# Substitutions in a nanobody directed at a Strongyloidea PID domain-containing protein

The target is a PID domain-containing protein from Strongyloidea, and the sequence used may represent a single domain.

Target sequence: MDFTFSTCYLGDTKVRFFERFDSHNNVTHESYRSNEENVVDQIENAQIDGILPVEANELQKVNVRVSKHGVWISRNVDSTTVDRIPLVNIVFSLAYDDGFNKYNVAMVVKARQYEPEYKCHVFQCNSLREADEFLRKIDHLFDSVVDTIERREAEECEWVDV

Starting nanobody: QWQLVESGGGLVQAGGSLRLSCTASGFSISSAIMGWYRQTAGNEREWVAWIFNVLHSEYADSVKGRFTISRDNAKNTVYLQMNSLKPEDTAVYYCAAEPSRLAGSGANYYWGQGTPVTVSS

Modelled complex:
Amino acid sequence: MDFTFSTCYLGDTKVRFFERFDSHNNVTHESYRSNEENVVDQIENAQIDGILPVEANELQKVNVRVSKHGVWISRNVDSTTVDRIPLVNIVFSLAYDDGFNKYNVAMVVKARQYEPEYKCHVFQCNSLREADEFLRKIDHLFDSVVDTIERREAEECEWVDV
Amino acid sequence: QWQLVESGGGLVQAGGSLRLSCTASGFSISSAIMGWYRQTAGNEREWVAWIFNVLHSEYADSVKGRFTISRDNAKNTVYLQMNSLKPEDTAVYYCAAEPSRLAGSGANYYWGQGTPVTVSS
């Protein structure tokens, strides 16, 4: 069943997982950082650099449609499409406290023009409940589709590697 | 309480294969980013692989093409299939979990106890 809601959209930025490790692919106890922390750091650096805003204004409202096909983001003011993201391109999503009584949702997606990096959409929610509901809807869609994809990808991977 | 238990380690000849398993309890791996690390004596833990979902995995350059990470959400288990093993792959292998729902100020890495792998010449 489709789930549609309105939220505020800060924009997108590129993020890279490979740079979360030192140049030798090593993780020290002093430099352990989760994927979530690395993504948040990159978003906050983009905000410091002026690439992303810290707060959304009324013109940055979007409608988000979550369905079995993926996520469709459209502008509230004129319904123009910001992005259409197939479910299979969604790598992971997280919520974080922005430190100013807002909860942001970051959705990391594979996008060909960003390779080898990823595209990260950032939404600003007014409450933890709103952010958590967004994440739960995405996760729920994955439960069934991920199981089906896992069987197919395991078989395909064997053939490719042989 | 969150727990990760690794299994499947052992002694194997160079060129051989092993399959490691990591079973989680206390949380669902379907909402977590799962990974494998390894550690040799006297060194820091080295990242081996991450799995974000069935379509998105990342590997250290030293294991690409030889190792495959996979997940079975119904069994709450992550696997590391290790093929074409080399003596350099000898290490204690650790499973790691990162909750991906809410990032906090205290990063929550959860580690297993480790499973030793020895690859002999």

The site centers on a target strand, V91 to D97, which offers both nonpolar side chains and backbone hydrogen bonds. Around it, the target presents a hydrophobic patch (L87, V88, F142, V145, V146), a charged stretch of helix (D132, R136, D139) and a polar segment (Y32 to E37). The nanobody approaches mainly through its CDR2 and CDR3 loops. All structures and binding effects described here are computed, not measured.

## E58Q

With E58Q in CDR2, the binder's predicted hold on the target is essentially unchanged. Glutamine keeps the hydrogen bond to target Y118 but gives up the contact with target F18, suggesting that a negative charge is unnecessary here. The starting design is retained.

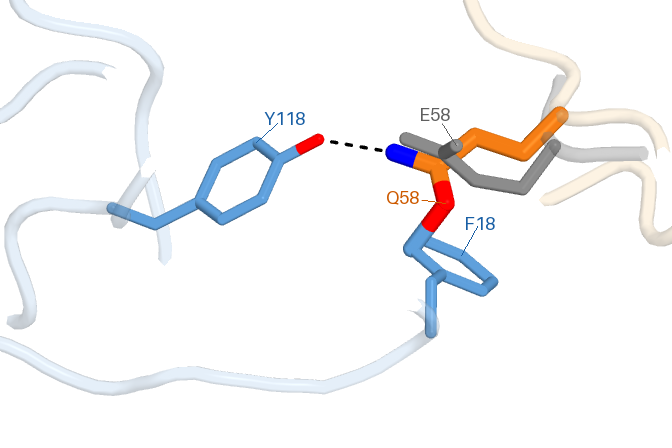
E58Q beside target F18 and Y118, with the old side chain in gray, the new one in orange and target residues in blue. Here and below, any dashes link polar atoms that lie close in one sampled model; a bond that most other predictions lack is treated as absent in the text.

## E98L

For binding to the target, E98L in CDR3 is predicted to be highly detrimental. The glutamate rests against target S34 and hydrogen-bonds to both the side chain and backbone of target N35. A leucine side chain cannot make these bonds, a likely cause, although the mutant has no reliable pose to inspect. It is set aside.

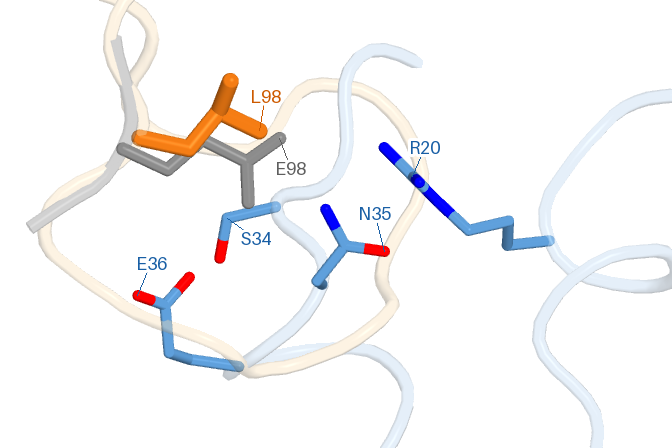
E98L laid onto the earlier pose, with target R20, S34, N35 and E36.

## H56R

Relative to the best design so far, H56R in CDR2 is predicted to disfavor complex formation. Like histidine, arginine hydrogen-bonds to the backbone of target V88 and touches target V91 and K110. However, it brings a positive charge close to that lysine, and binder R101 loses its salt bridge to target D132. Either may contribute, and histidine stays.

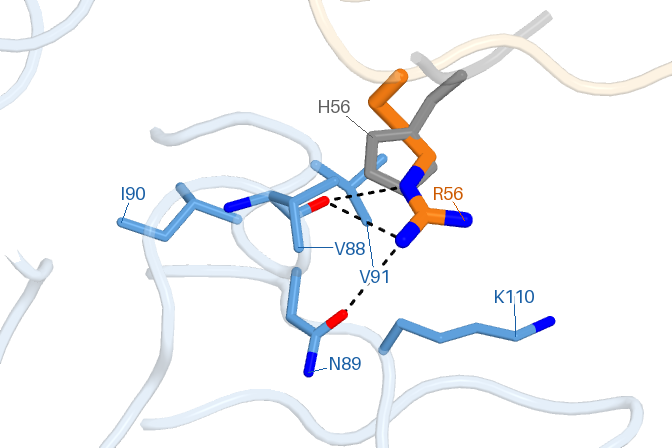
H56R among target V88, N89, I90, V91 and K110.

## S105T

With S105T in CDR3, the modelled grip on the target stays about the same. Neither residue makes a lasting target contact, so the added methyl group presumably has little to act on. Serine is kept.

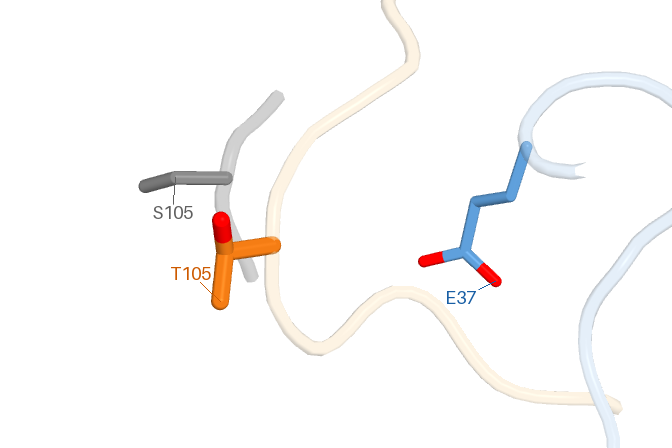
S105T shown with target E37.

## E98L/S100R

The CDR3 pair E98L/S100R is computed to be very harmful to binding. It replaces a serine that only grazes target E36 and again removes the glutamate bonded to target N35. The mutant cannot be placed with confidence. Since E98L alone is similarly damaging, this says little about the arginine, and the pair is dropped.

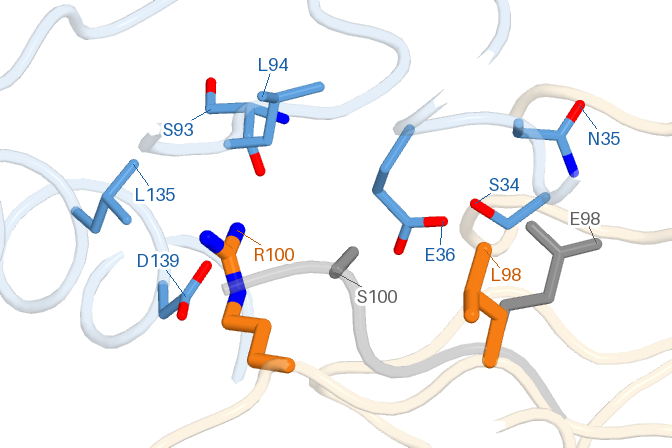
E98L/S100R laid onto the earlier pose, near target S34, N35, E36, S93, L94 and D139.

## L55N

In the model, L55N in CDR2 seems to strongly disfavor complex formation. Leucine lies against target V88 in the hydrophobic patch, where a polar amide would shed water with little compensation. This remains an inference, since the mutant adopts no dependable pose. Leucine is retained.

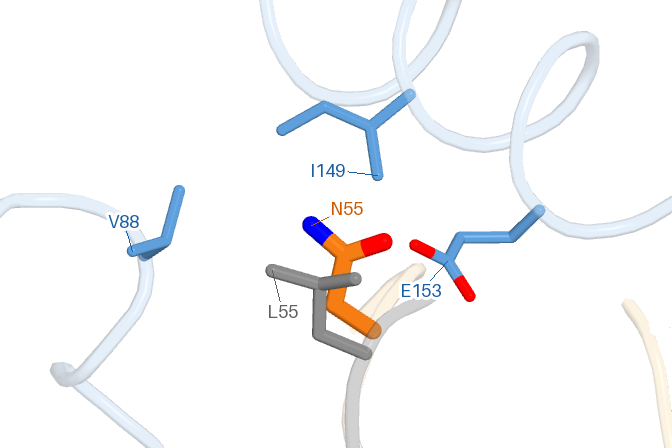
L55N superimposed on the earlier pose, with target V88, I149 and E153.

## V54Y

With V54Y in CDR2, the predicted hold hardly changes. Valine touches target V146 and I149, whereas tyrosine keeps only the V146 contact. The position appears to accommodate a large ring without profiting from it, so valine stays.

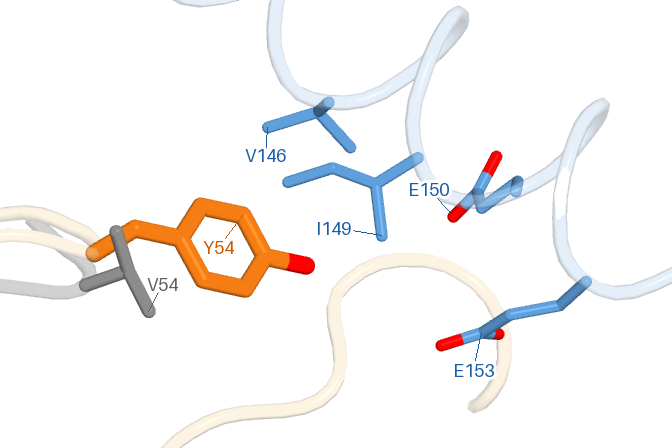
V54Y beside target V146, I149, E150 and E153.

## F52H

For predicted binding, F52H in CDR2 is severely detrimental. Phenylalanine nestles among target F17, V91 and F92, and the smaller, more polar histidine probably suits this oily cluster poorly. No trustworthy pose emerges to confirm that reading, and the mutant is discarded.

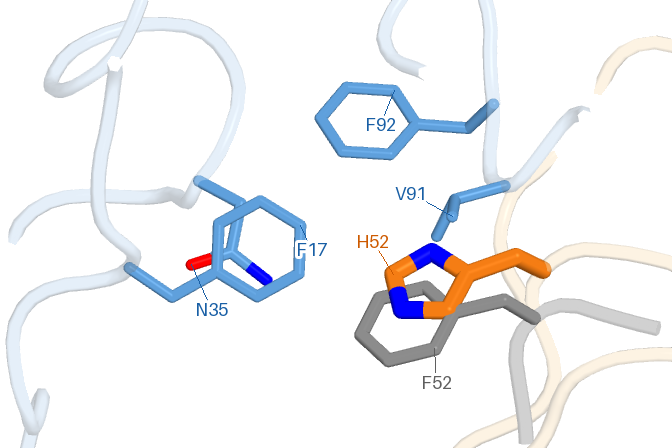
F52H with target F17, N35, V91 and F92.

## R101G

Compared with the best design so far, R101G in CDR3 seems to leave modelled complex formation unaffected. Arginine forms salt bridges with target D132 and D139, leans on L135 and bonds backbone to backbone with A95. Glycine only brushes target E36, L94 and A95. Small gains elsewhere, such as binder L55 reaching target V145, do not clearly explain this tolerance. Arginine is kept.

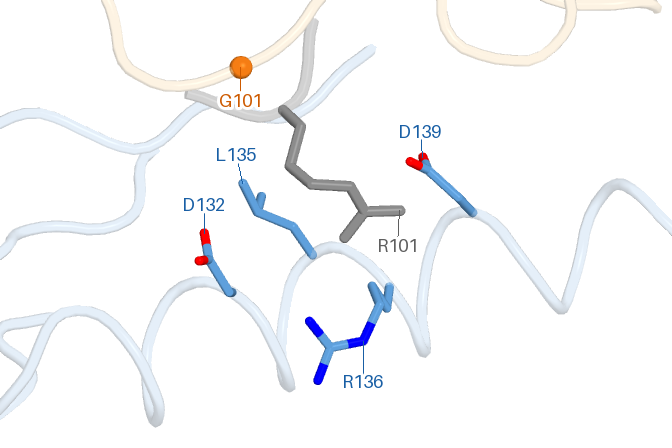
R101G facing target D132, L135, R136 and D139.

## E98Y

With E98Y in CDR3, the binder's hold is expected to loosen sharply. The mutant has no convincing pose, so the glutamate's hydrogen bonds to target N35 have no evident replacement. Together with E98L, this suggests that the polar segment prefers a carboxylate to an aliphatic or aromatic group. The starting design remains the best so far.

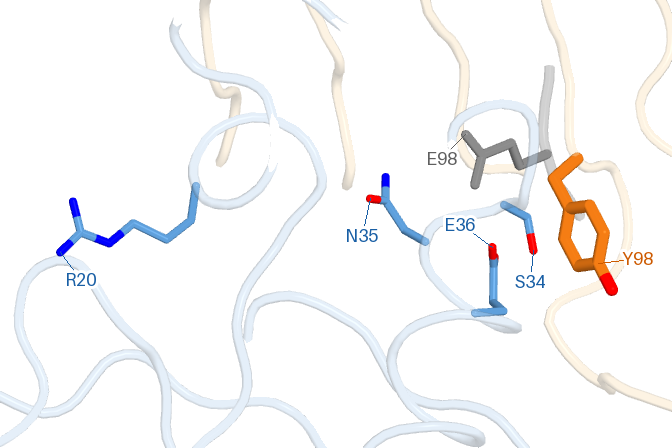
E98Y near target R20, S34, N35 and E36.

## P99S/S100R

For binding to the target, P99S/S100R in CDR3 is predicted to be highly beneficial. The old proline makes no steady contact, and the new S99 only grazes target E36, as the old S100 does. R100, by contrast, lies against target E36 and L94, hydrogen-bonds to the backbone of S93, pairs its own backbone with that of A95 and forms a salt bridge with D139. Binder R101 gives up its bonds to those last two partners.

The contacts point toward the arginine, but removing proline may also free the loop to reposition, and no mutant separates these effects. Both substitutions are carried forward.

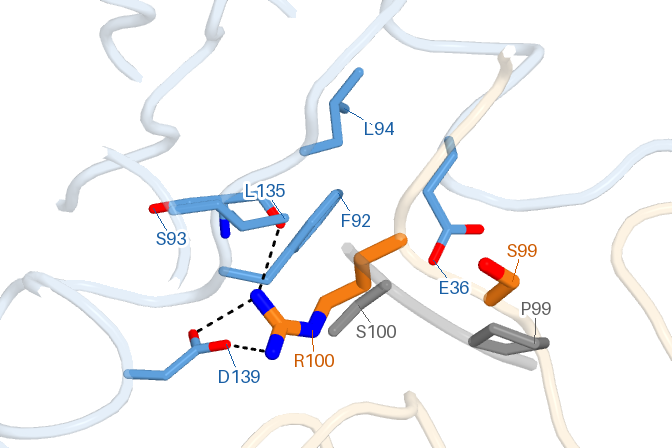
P99S/S100R with target E36, F92, S93, L94, L135 and D139.

## S99Y/R100N

Relative to the new best design, S99Y/R100N is computed to disfavor complex formation. Tyrosine loses the serine's faint contact with target E36. Asparagine merely skims that residue, without the arginine's strand hydrogen bonds or salt bridge, and binder L102 also loses its backbone bond to target A95. Poorer anchoring of CDR3 is a plausible cause, though neither substitution is tested alone. S99 and R100 stay.

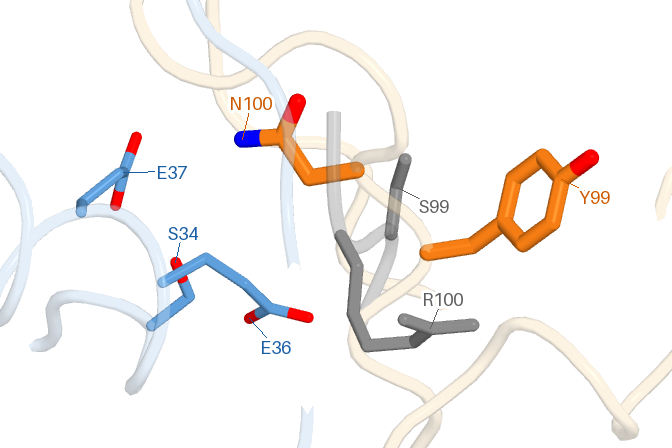
S99Y/R100N near target S34, E36 and E37, with the old binder laid onto the new pose.

## L55F

With L55F in CDR2, the predicted hold on the target tightens. Leucine by now touches target L87, V88 and F142, and phenylalanine keeps these contacts while reaching V145. Elsewhere, binder L102 gains a contact with target V40. The larger nonpolar side chain probably covers the hydrophobic patch more fully, consistent with the poor showing of asparagine here. L55F is carried forward.

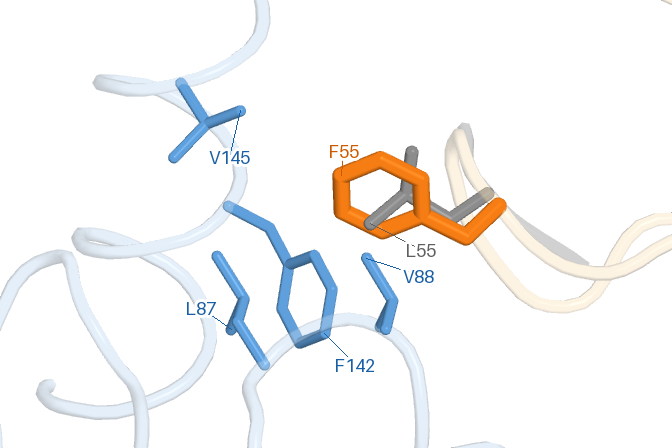
L55F among target L87, V88, F142 and V145.

## R101Y

For computed binding, R101Y in CDR3 is roughly neutral. Tyrosine exchanges the salt bridge to target D132 for a hydrogen bond, keeps contact with L135 and adds A95 and L128. It also removes a positive charge near target R136. Gains and losses may cancel or, as glycine suggests, this side chain may matter little. The substitution is not adopted.

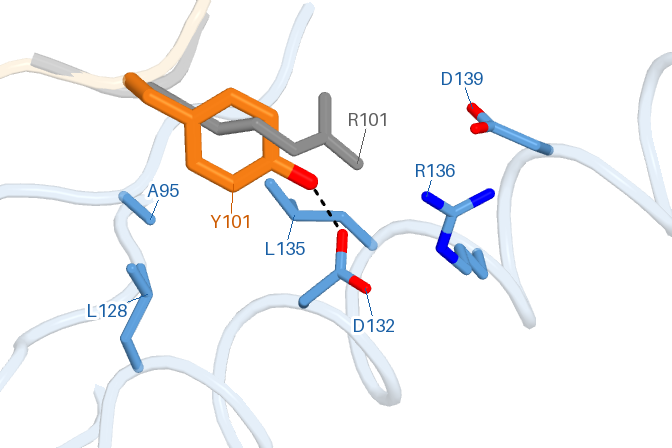
R101Y with target A95, L128, D132, L135, R136 and D139.

## V54S/H56R

Against the best design so far, the CDR2 pair V54S/H56R is predicted to disfavor complex formation. Serine scarcely reaches target V146, on which valine rests. Arginine preserves the bond to the target V88 backbone but trades packing against target K110 for a close approach of like charges. H56R is unfavorable by itself in the starting design, so the share of V54S is uncertain. Neither is kept.

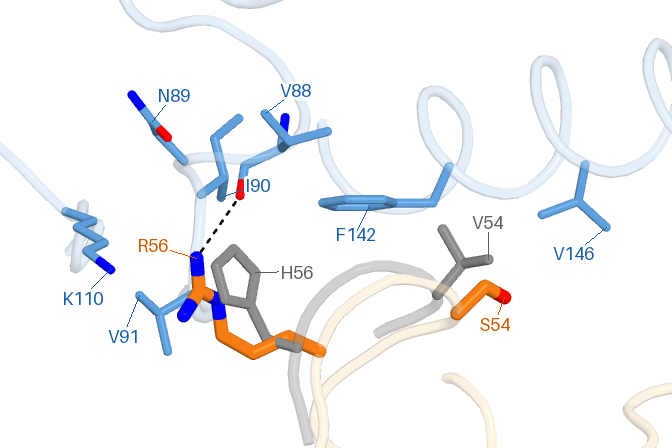
V54S/H56R near target V88, V91, K110, F142 and V146.

## The final design

The best design overall carries L55F/P99S/S100R. It is predicted to bind far better than the starting nanobody, with a confidently modelled interface.

Final sequence: QWQLVESGGGLVQAGGSLRLSCTASGFSISSAIMGWYRQTAGNEREWVAWIFNVFHSEYADSVKGRFTISRDNAKNTVYLQMNSLKPEDTAVYYCAAESRRLAGSGANYYWGQGTPVTVSS

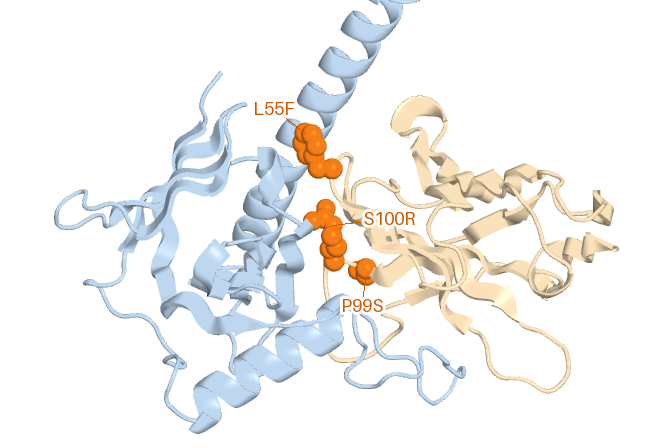
The final complex, with the target in pale blue, the binder in pale orange and the side chains of L55F/P99S/S100R as orange spheres.

## What this target wants from a binder

In CDR2, the predictions favor nonpolar rings: F52 against target F17, V91 and F92, and F55 on the patch around target V88 and F142. Beside them, binder H56 and the untested N53 hydrogen-bond to the target backbone.

In CDR3, they favor E98 for hydrogen bonding to target N35, with an added salt bridge to target R20 in the final model. They also favor S99 together with R100, whose long, positively charged side chain reaches target D139 while its backbone pairs with the strand.

Binder positions 54, 58, 101 and 105 tolerate the single substitutions tried, without predicted gain. The models argue against polar replacements at binder 52 and 55, leucine or tyrosine at 98, the combination of Y99 and N100, and a positive charge at 56 beside target K110.